# Tuning a minibinder against a Fur family regulator

The target, a Fur family transcriptional regulator from Spiroplasma: MALSYDKIVQILKDKNYRLTDIRLSIIKILTDKKHLTLSVIVEYLEKEYQNVNLMSVYNTIDMLLKEHILFSNTFDGKQIWYDLAENPSFHAICDSCKKVLHIKDEAVLKSIDIVSLGKALEKIYWKPIHFKIEGHGLCEECQRLNRTEHTHFDDDLD

The starting design, a minibinder of 93 residues: GEPVEYEVELTVERNGRTVTVRDTATDDFDMSPADLGMFLTAATERELERGSYEDAMILADEAMRLFREAGPDYDHMRDLAAMLRAVAEALNQ

Predicted complex (target, then binder):
Amino acid sequence: MALSYDKIVQILKDKNYRLTDIRLSIIKILTDKKHLTLSVIVEYLEKEYQNVNLMSVYNTIDMLLKEHILFSNTFDGKQIWYDLAENPSFHAICDSCKKVLHIKDEAVLKSIDIVSLGKALEKIYWKPIHFKIEGHGLCEECQRLNRTEHTHFDDDLD
Amino acid sequence: GEPVEYEVELTVERNGRTVTVRDTATDDFDMSPADLGMFLTAATERELERGSYEDAMILADEAMRLFREAGPDYDHMRDLAAMLRAVAEALNQ
């Protein structure tokens, strides 16, 4: 379940955080867009601000990570992705081309029974807060390429 | 009013290598370990963008040390700096 802009702002106000214009802009970007790198966040900010201060951006990231509003991930080891927290969150990684897909399909997300998983964890004295799920497989394009290559090699196996 | 901005220059020495970085800060920047950690995290990002991966690793290592000194409230930022370091190392191949 993704938090709205207004809910995020209210949570932070209730905790007495200072919400500067740049902080509010970052929160807006994160609610409007998904699966963002720092460079993309800065590109959006630069449409409204001259000379975006990266330290201010990281101060905002710090606040959002601390409050469990934001997650950071490095699925391919080559860049950091930021997404608003969802419980559960689900990312699919293609093991062939390394494409990362943030799964937003409601039927897929609802098929995950995090209530039962959470209760099972509590029985072993672990209090769950949220779940990040990472699935590995092949994207549609790589499935087609594998079928084409398999069909080609099947000339010897038929 | 608007916050007053001024320039900060930091030099990090590690394993015989020296990295000097500049950025702007506001007048509420108090040179605490947390503030220095944030400064060096931003500097790490800039060195990554430049392709200066060895410099980025040095800056990230120092940011991690500073966030550890700042205390457990900054563990998520220490982890983020560690992720930046790992990215720099992977790209340095």
């Amino acid at each position: 379940m993704a938090l709205s802009y207004d809910k995020i702002v209210q949570i932070l106000k209730d905790k007495n955080y200072r919400l500067t214009d740049i902080r509010l802009s970052i929160i807006k970007i994160l609610t409007d867009k998904k699966h963002l790198t720092l460079s993309v966040i800065v590109e959006y900010l630069e449409k409204e601000y001259q000379n975006v201060n990266l330290m201010s951006v990281y101060n905002t990231i710090d606040m959002l990570l601390k409050e469990h509003i934001l997650f950071s991930n490095t699925f391919d080891g080559k860049q950091i992705w930021y997404d608003l927290a969802e419980n559960p969150s689900f990312h699919a990684i293609c093991d062939s081309c390394k494409k990362v897909l943030h799964i937003k399909d409601e039927a897929v997300l609802k098929s995950i029974d995090i209530v039962s998983l959470g209760k099972a964890l509590e029985k072993i004295y672990w209090k769950p807060i949220h779940f990040k799920i990472e699935g590995h497989g092949l994207c549609e394009e790589c499935q087609r390429l594998n079928r084409t290559e398999h069909t080609h090699f099947d000339d010897d196996l038929d | 009013g608007e916050p007053v901005e001024y320039e900060v220059e930091l030099t990090v020495e590690r394993n015989g290598r020296t990295v000097t970085v500049r950025d702007t800060a506001t007048d509420d920047f108090d040179m605490s370990p947390a503030d220095l950690g944030m400064f060096l995290t931003a500097a790490t990002e800039r060195e990554l963008e430049r392709g200066s991966y060895e410099d980025a690793m040095i800056l990230a290592d120092e940011a991690m040390r500073l966030f550890r000194e700042a205390g457990p409230d900054y563990d998520h930022m220490r982890d983020l700096a560690a992720m930046l370091r790992a990215v720099a190392e992977a790209l340095n191949q």

The site centred on a target helix carrying L54, M55, Y58, N59, D62 and L65, beside a strand-and-loop surface that included I80 and Y82. The binder covered it mainly with its first and third helices. Nothing was tested in the laboratory: all structures and effects on binding were model predictions. Each mutant was made from the best design so far and compared with it, and only improvements were carried forward.

## 1. E45R

E45, in the binder's first helix, lay against target L38, L54 and Y58 and hydrogen-bonded to Y58. The E45R mutant was predicted to be less able to bind the target. Arginine kept L54 and bonded to target S39, but lost L38 and Y58, and the binder shifted. Its long side chain probably could not preserve the link to Y58.

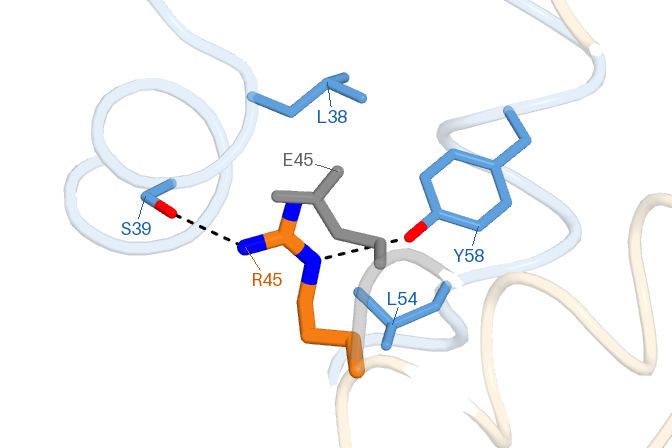
E45R with target L38, S39, L54 and Y58; the old side chain is gray, the new one orange and the target's residues blue. Throughout, dashed lines are the polar contacts of just the one model drawn; the discussion ignores those that don't recur across predictions.

## 2. F29V

F29, in a binder loop, rested against target M55. When F29V was introduced, modelled binding declined sharply. No reliable complex emerged, so contacts could not explain the loss. Valine branches close to the backbone and may have distorted the loop.

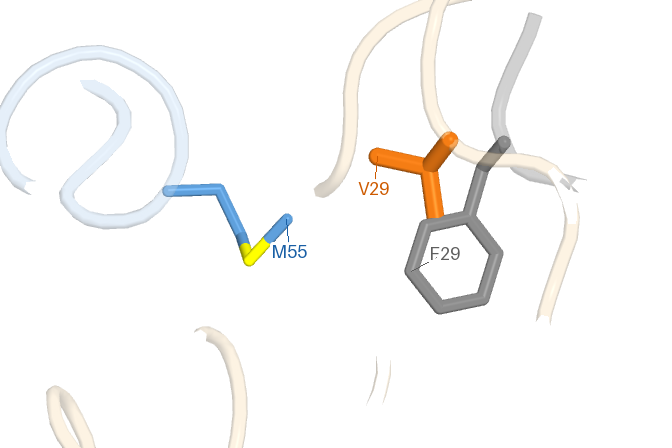
F29V with target M55.

## 3. H76E

H76, in the binder's third helix, hydrogen-bonded to the side chain and backbone of target D62 and touched L65 and K66. In the H76E mutant, predicted recognition of the target was far poorer. The binder could not be placed with confidence. Glutamate probably replaced a hydrogen-bond donor with a charge that repelled D62.

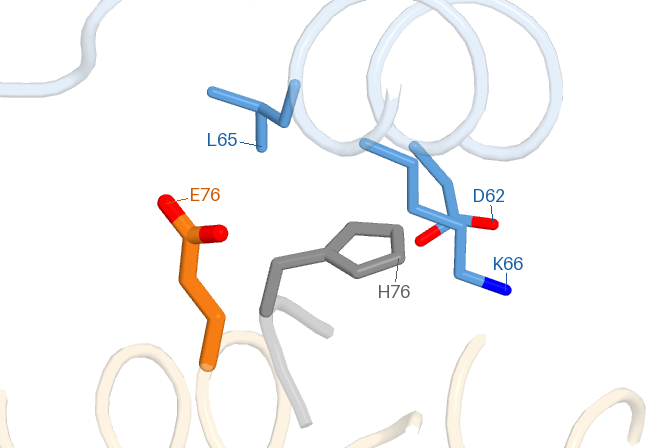
H76E with target D62, L65 and K66.

## 4. F29S

This swap put a small polar residue in place of the binder's loop phenylalanine, which touched target M55. Introducing F29S was predicted to leave binding about the same, and it was not kept. Serine made no lasting target contact, and binder T24 lost a hydrogen bond to target N53. The aromatic ring thus seemed dispensable, suggesting that valine's problem had been its own shape.

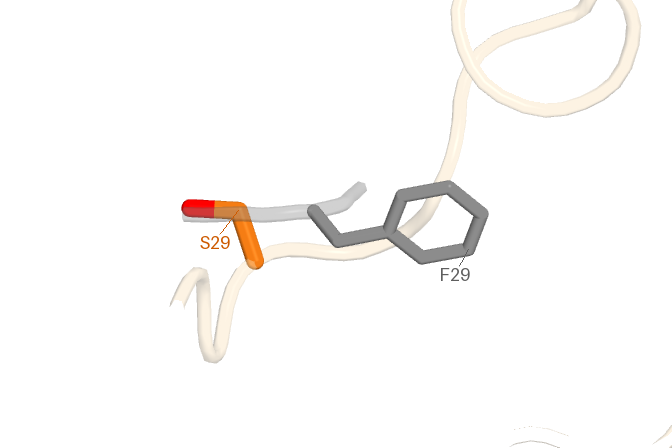
F29S, with the old binder laid onto the new pose and no target residue near enough to draw.

## 5. M38I

M38, in the binder's first helix, stretched across target M55, Y58, N59 and D62. The M38I mutant was predicted to be better able to bind, and became the best design so far. Isoleucine touched only Y58 and N59, and binder T24 lost a hydrogen bond to target N53, so the contacts did not explain the gain. A less flexible side chain may have cost less to hold in place.

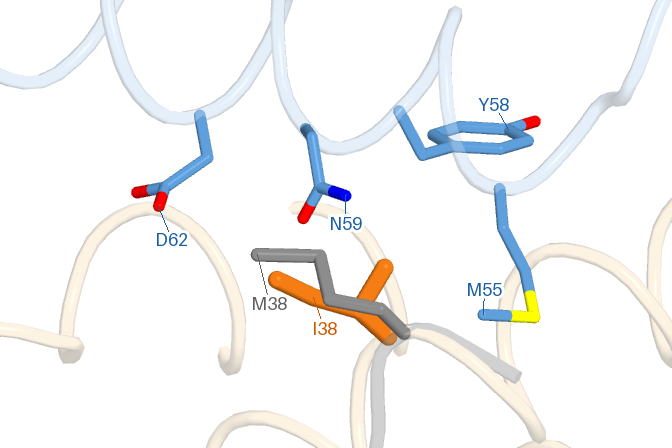
M38I with target M55, Y58, N59 and D62.

## 6. E89A

E89, in the binder's third helix, had no consistent contact with the target. When E89A was added to the M38I design, computed binding held roughly steady. Alanine made no such contact either, as expected for a position outside the interface, and the swap was left behind.

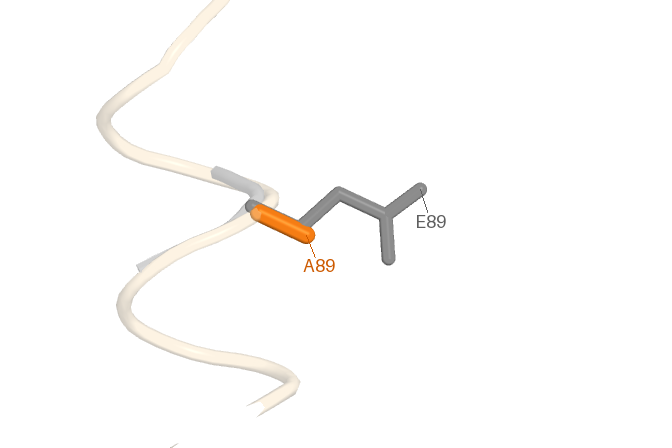
E89A, with no target residue near enough to draw.

## 7. F39Y

F39, in the binder's first helix, leaned on target M55. In the F39Y mutant, predicted recognition was much poorer, with no dependable bound arrangement. Tyrosine adds only a hydroxyl, which may have been crowded or buried without a hydrogen-bond partner.

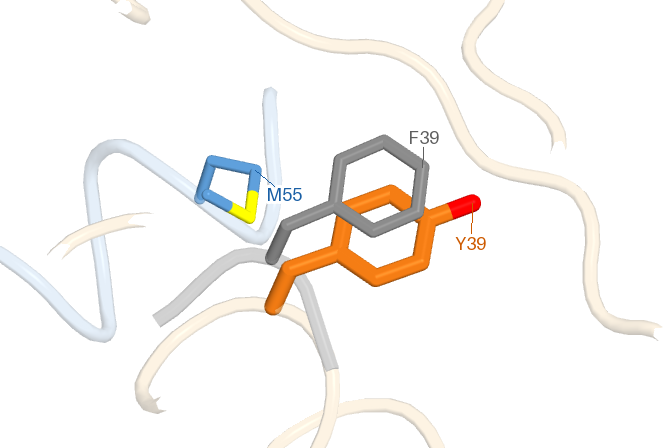
F39Y with target M55.

## 8. E45F

Phenylalanine replaced binder E45, which touched target L38 and L54 and bonded to Y58. Introducing E45F lowered predicted binding greatly, and the binder's placement became uncertain. A bulky ring with no polar atoms could not keep the hydrogen bond, which perhaps contributed.

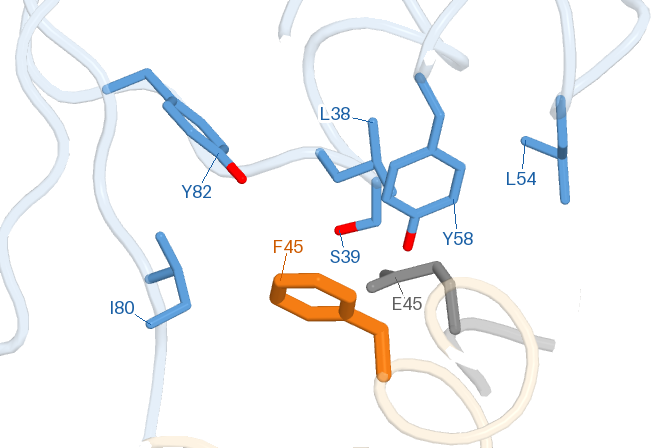
E45F with target L38, S39, L54, Y58, I80 and Y82.

## 9. M77Y

M77, in the binder's third helix, lay against target D62. The M77Y mutant was computed to be far less able to bind. There was no trustworthy complex to inspect, but a rigid ring may not have fitted where flexible methionine had.

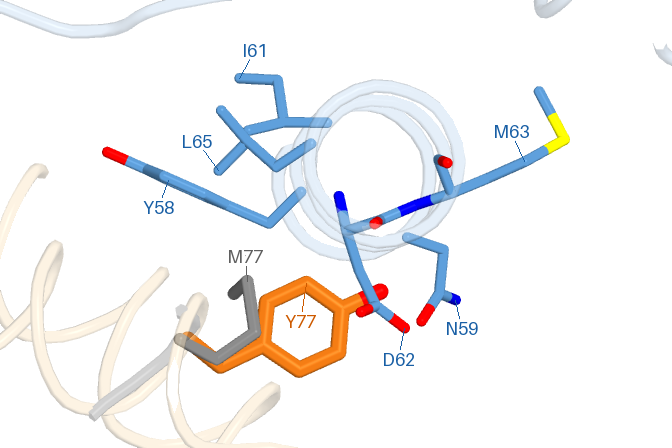
M77Y laid onto the earlier design's pose, with target Y58, N59, I61, D62, M63 and L65.

## 10. M77Q

Binder M77, beside target D62, was next exchanged for a polar residue of similar length. When M77Q was introduced, predicted binding declined steeply, again without a reliable complex. Size alone therefore seemed an insufficient explanation: the position probably needed methionine's nonpolar character as well as its shape.

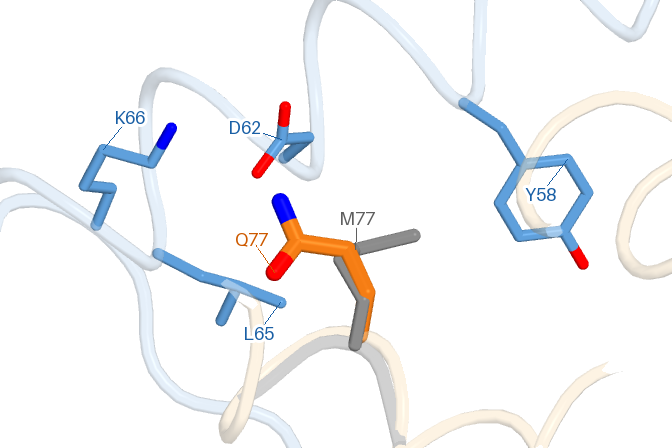
M77Q laid onto the earlier design's pose, with target Y58, D62, L65 and K66.

## 11. L80H

L80, in the binder's third helix, nestled among target Y58, I80 and Y82. In the L80H mutant, modelled recognition was far poorer, and no clear binding mode emerged. A polar ring probably suited this hydrophobic patch badly, since burying it means stripping away its water.

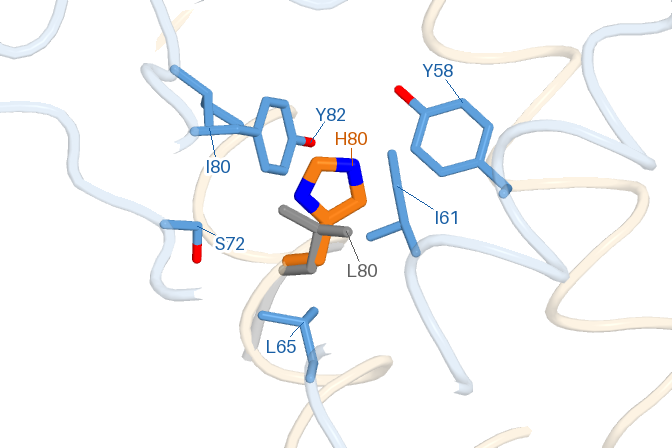
L80H laid onto the earlier design's pose, with target Y58, I61, L65, S72, I80 and Y82.

## 12. R46V

R46, in the binder's first helix, lay against target L54. Introducing R46V was predicted to lower binding. Valine only grazed L54. The long carbon stem of arginine had probably supplied a nonpolar contact that the shorter residue could hardly reach.

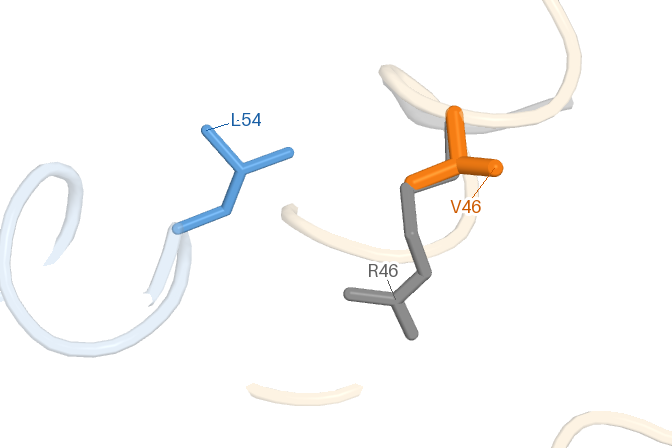
R46V with target L54.

## 13. H76R

Arginine replaced binder H76, the hydrogen-bond partner of target D62 and neighbour of L65 and K66. The H76R mutant was predicted to be much less able to bind, and could not be positioned reliably. Although arginine can pair with aspartate, it may have been too long here, or repelled by target K66.

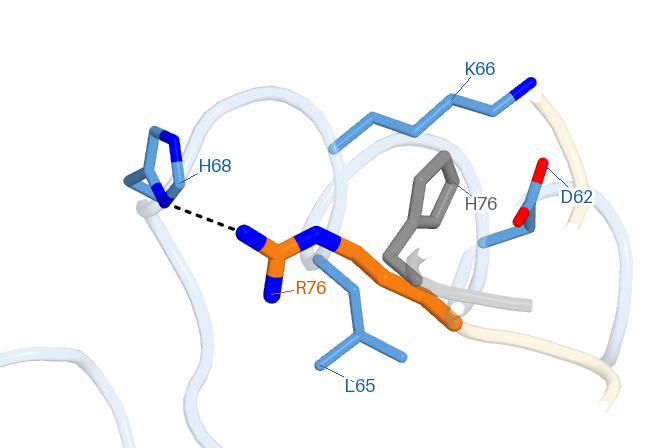
H76R with target D62, L65, K66 and H68.

## 14. I38Y

Binder I38, from the earlier swap, touched target Y58 and N59. When I38Y was introduced, predicted binding held about steady, so isoleucine stayed. Tyrosine also reached target M55 and D62 and hydrogen-bonded to N59 and D62. However, binder H76 lost its bonds to D62, and binder T24 its backbone bond to target N53. The gains and losses plausibly cancelled.

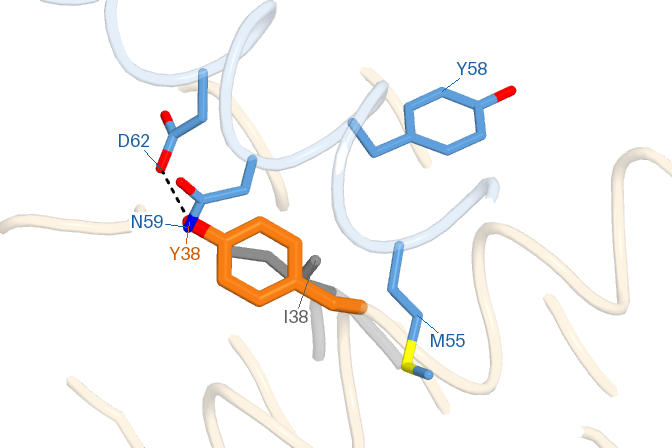
I38Y with target M55, Y58, N59 and D62.

## 15. E45H

Histidine replaced binder E45, which touched target L38, L54 and Y58 and bonded to Y58. In the E45H mutant, predicted recognition was better, making M38I+E45H the best design so far. Histidine kept those contacts and added a hydrogen bond to target S39. Binder E49 also bonded to S39, and binder A42 met target Y58. A compact polar ring apparently could serve both S39 and Y58, which neither arginine nor phenylalanine had done.

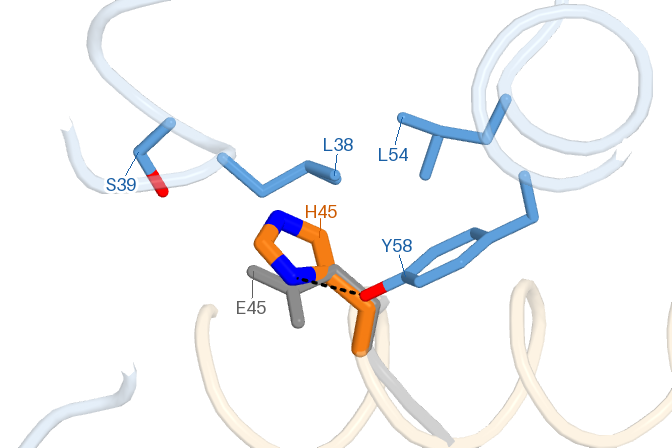
E45H with target L38, S39, L54 and Y58.

## 16. V87I

V87, in the binder's third helix, touched K78 and Q79 in a target loop. Introducing V87I left computed binding essentially intact, and valine was retained. Isoleucine additionally reached target I80, while binder M83 lost touch with target N73. This edge seemed to tolerate extra bulk without rewarding it.

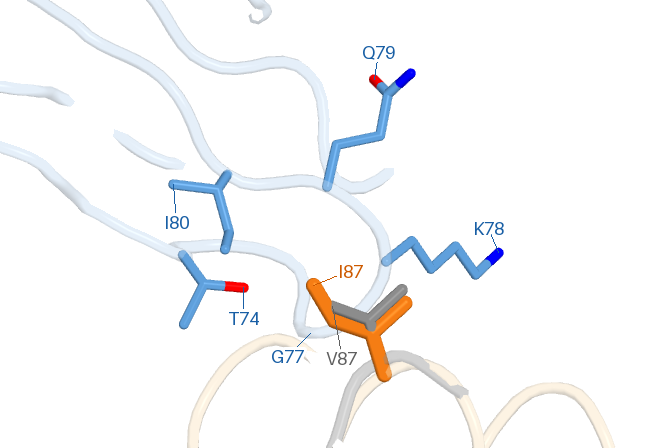
V87I with target T74, G77, K78, Q79 and I80.

## 17. H76Y

Tyrosine replaced binder H76, which still held the side chain and backbone of target D62 and touched L65 and K66. The H76Y mutant was predicted to be far less able to bind. Tyrosine kept a bond to D62 and contact with L65, but lost the backbone bond and K66. Binder H45 and E49 lost their bonds to target S39, and E49 approached the like-charged target E46. The larger ring probably disturbed the wider fit, despite a new salt bridge from binder D27 to target R18.

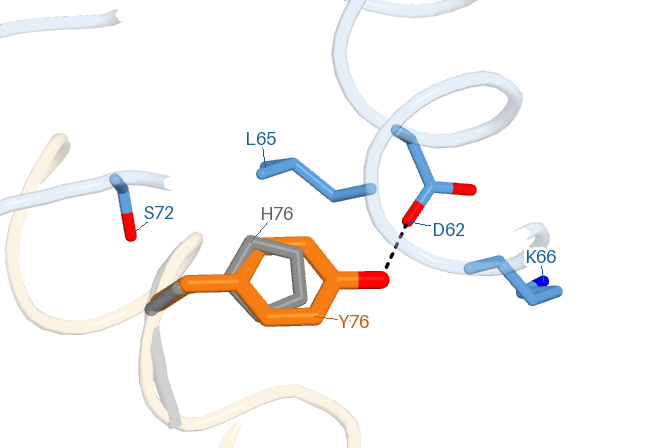
H76Y, with the old binder laid onto the new pose, and target D62, L65, K66 and S72.

## 18. L91A

L91, near the end of the binder's third helix, by now only brushed target K78. When L91A was introduced, modelled binding declined. Alanine had no lasting target contact. Binder H45 and E49 lost their bonds to target S39, and binder H76 its bond to the backbone of target D62, although new links formed to target R18 and K66. Leucine may have helped indirectly to seat the binder.

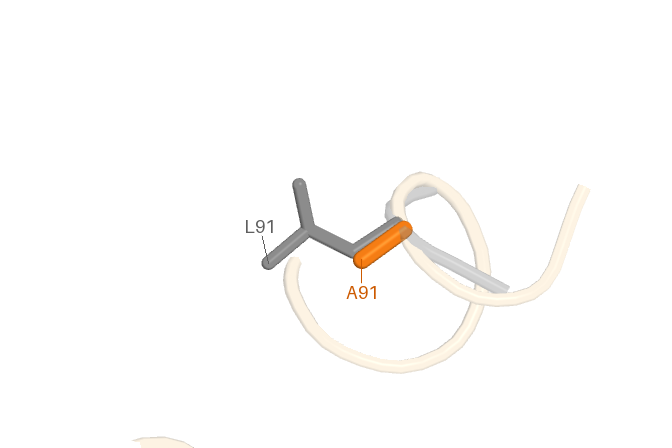
L91A, with the old binder laid onto the new pose and no target residue near enough to draw.

## The final design and what the target wants

The best design overall was M38I+E45H: GEPVEYEVELTVERNGRTVTVRDTATDDFDMSPADLGIFLTAATHRELERGSYEDAMILADEAMRLFREAGPDYDHMRDLAAMLRAVAEALNQ

It was predicted to bind far better than the starting design, and its interface was modelled with confidence.

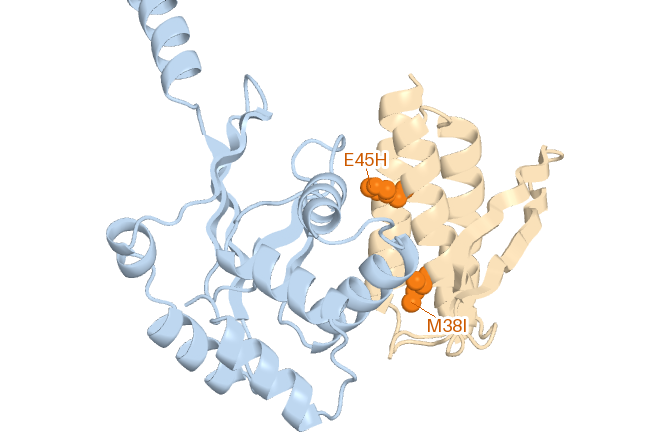
The whole final complex, with the target pale blue, the binder pale orange and the side chains changed by M38I+E45H as orange spheres.

On the binder's first helix, the predictions favored isoleucine at 38, against target Y58 and N59, with tyrosine doing about as well. At 45 they favored histidine, able to hydrogen-bond to both target S39 and Y58. Phenylalanine was preferred at 39, beside target M55, and the long arginine at 46, reaching target L54.

On the third helix, they favored histidine at 76, bonded to the side chain and backbone of target D62, with methionine beside it at 77. Leucine suited position 80, against target Y58, I80 and Y82, and was worth keeping at 91 despite little direct contact.

The predictions argued against glutamate, arginine or tyrosine at binder position 76, added polarity at 39, 77 or 80, arginine or phenylalanine at 45, and valine at 29 or 46. They tolerated serine at 29, isoleucine at 87 and alanine at 89. Overall, they favored a hydrophobic centre around target Y58, flanked by well-placed hydrogen bonds to target S39 and D62.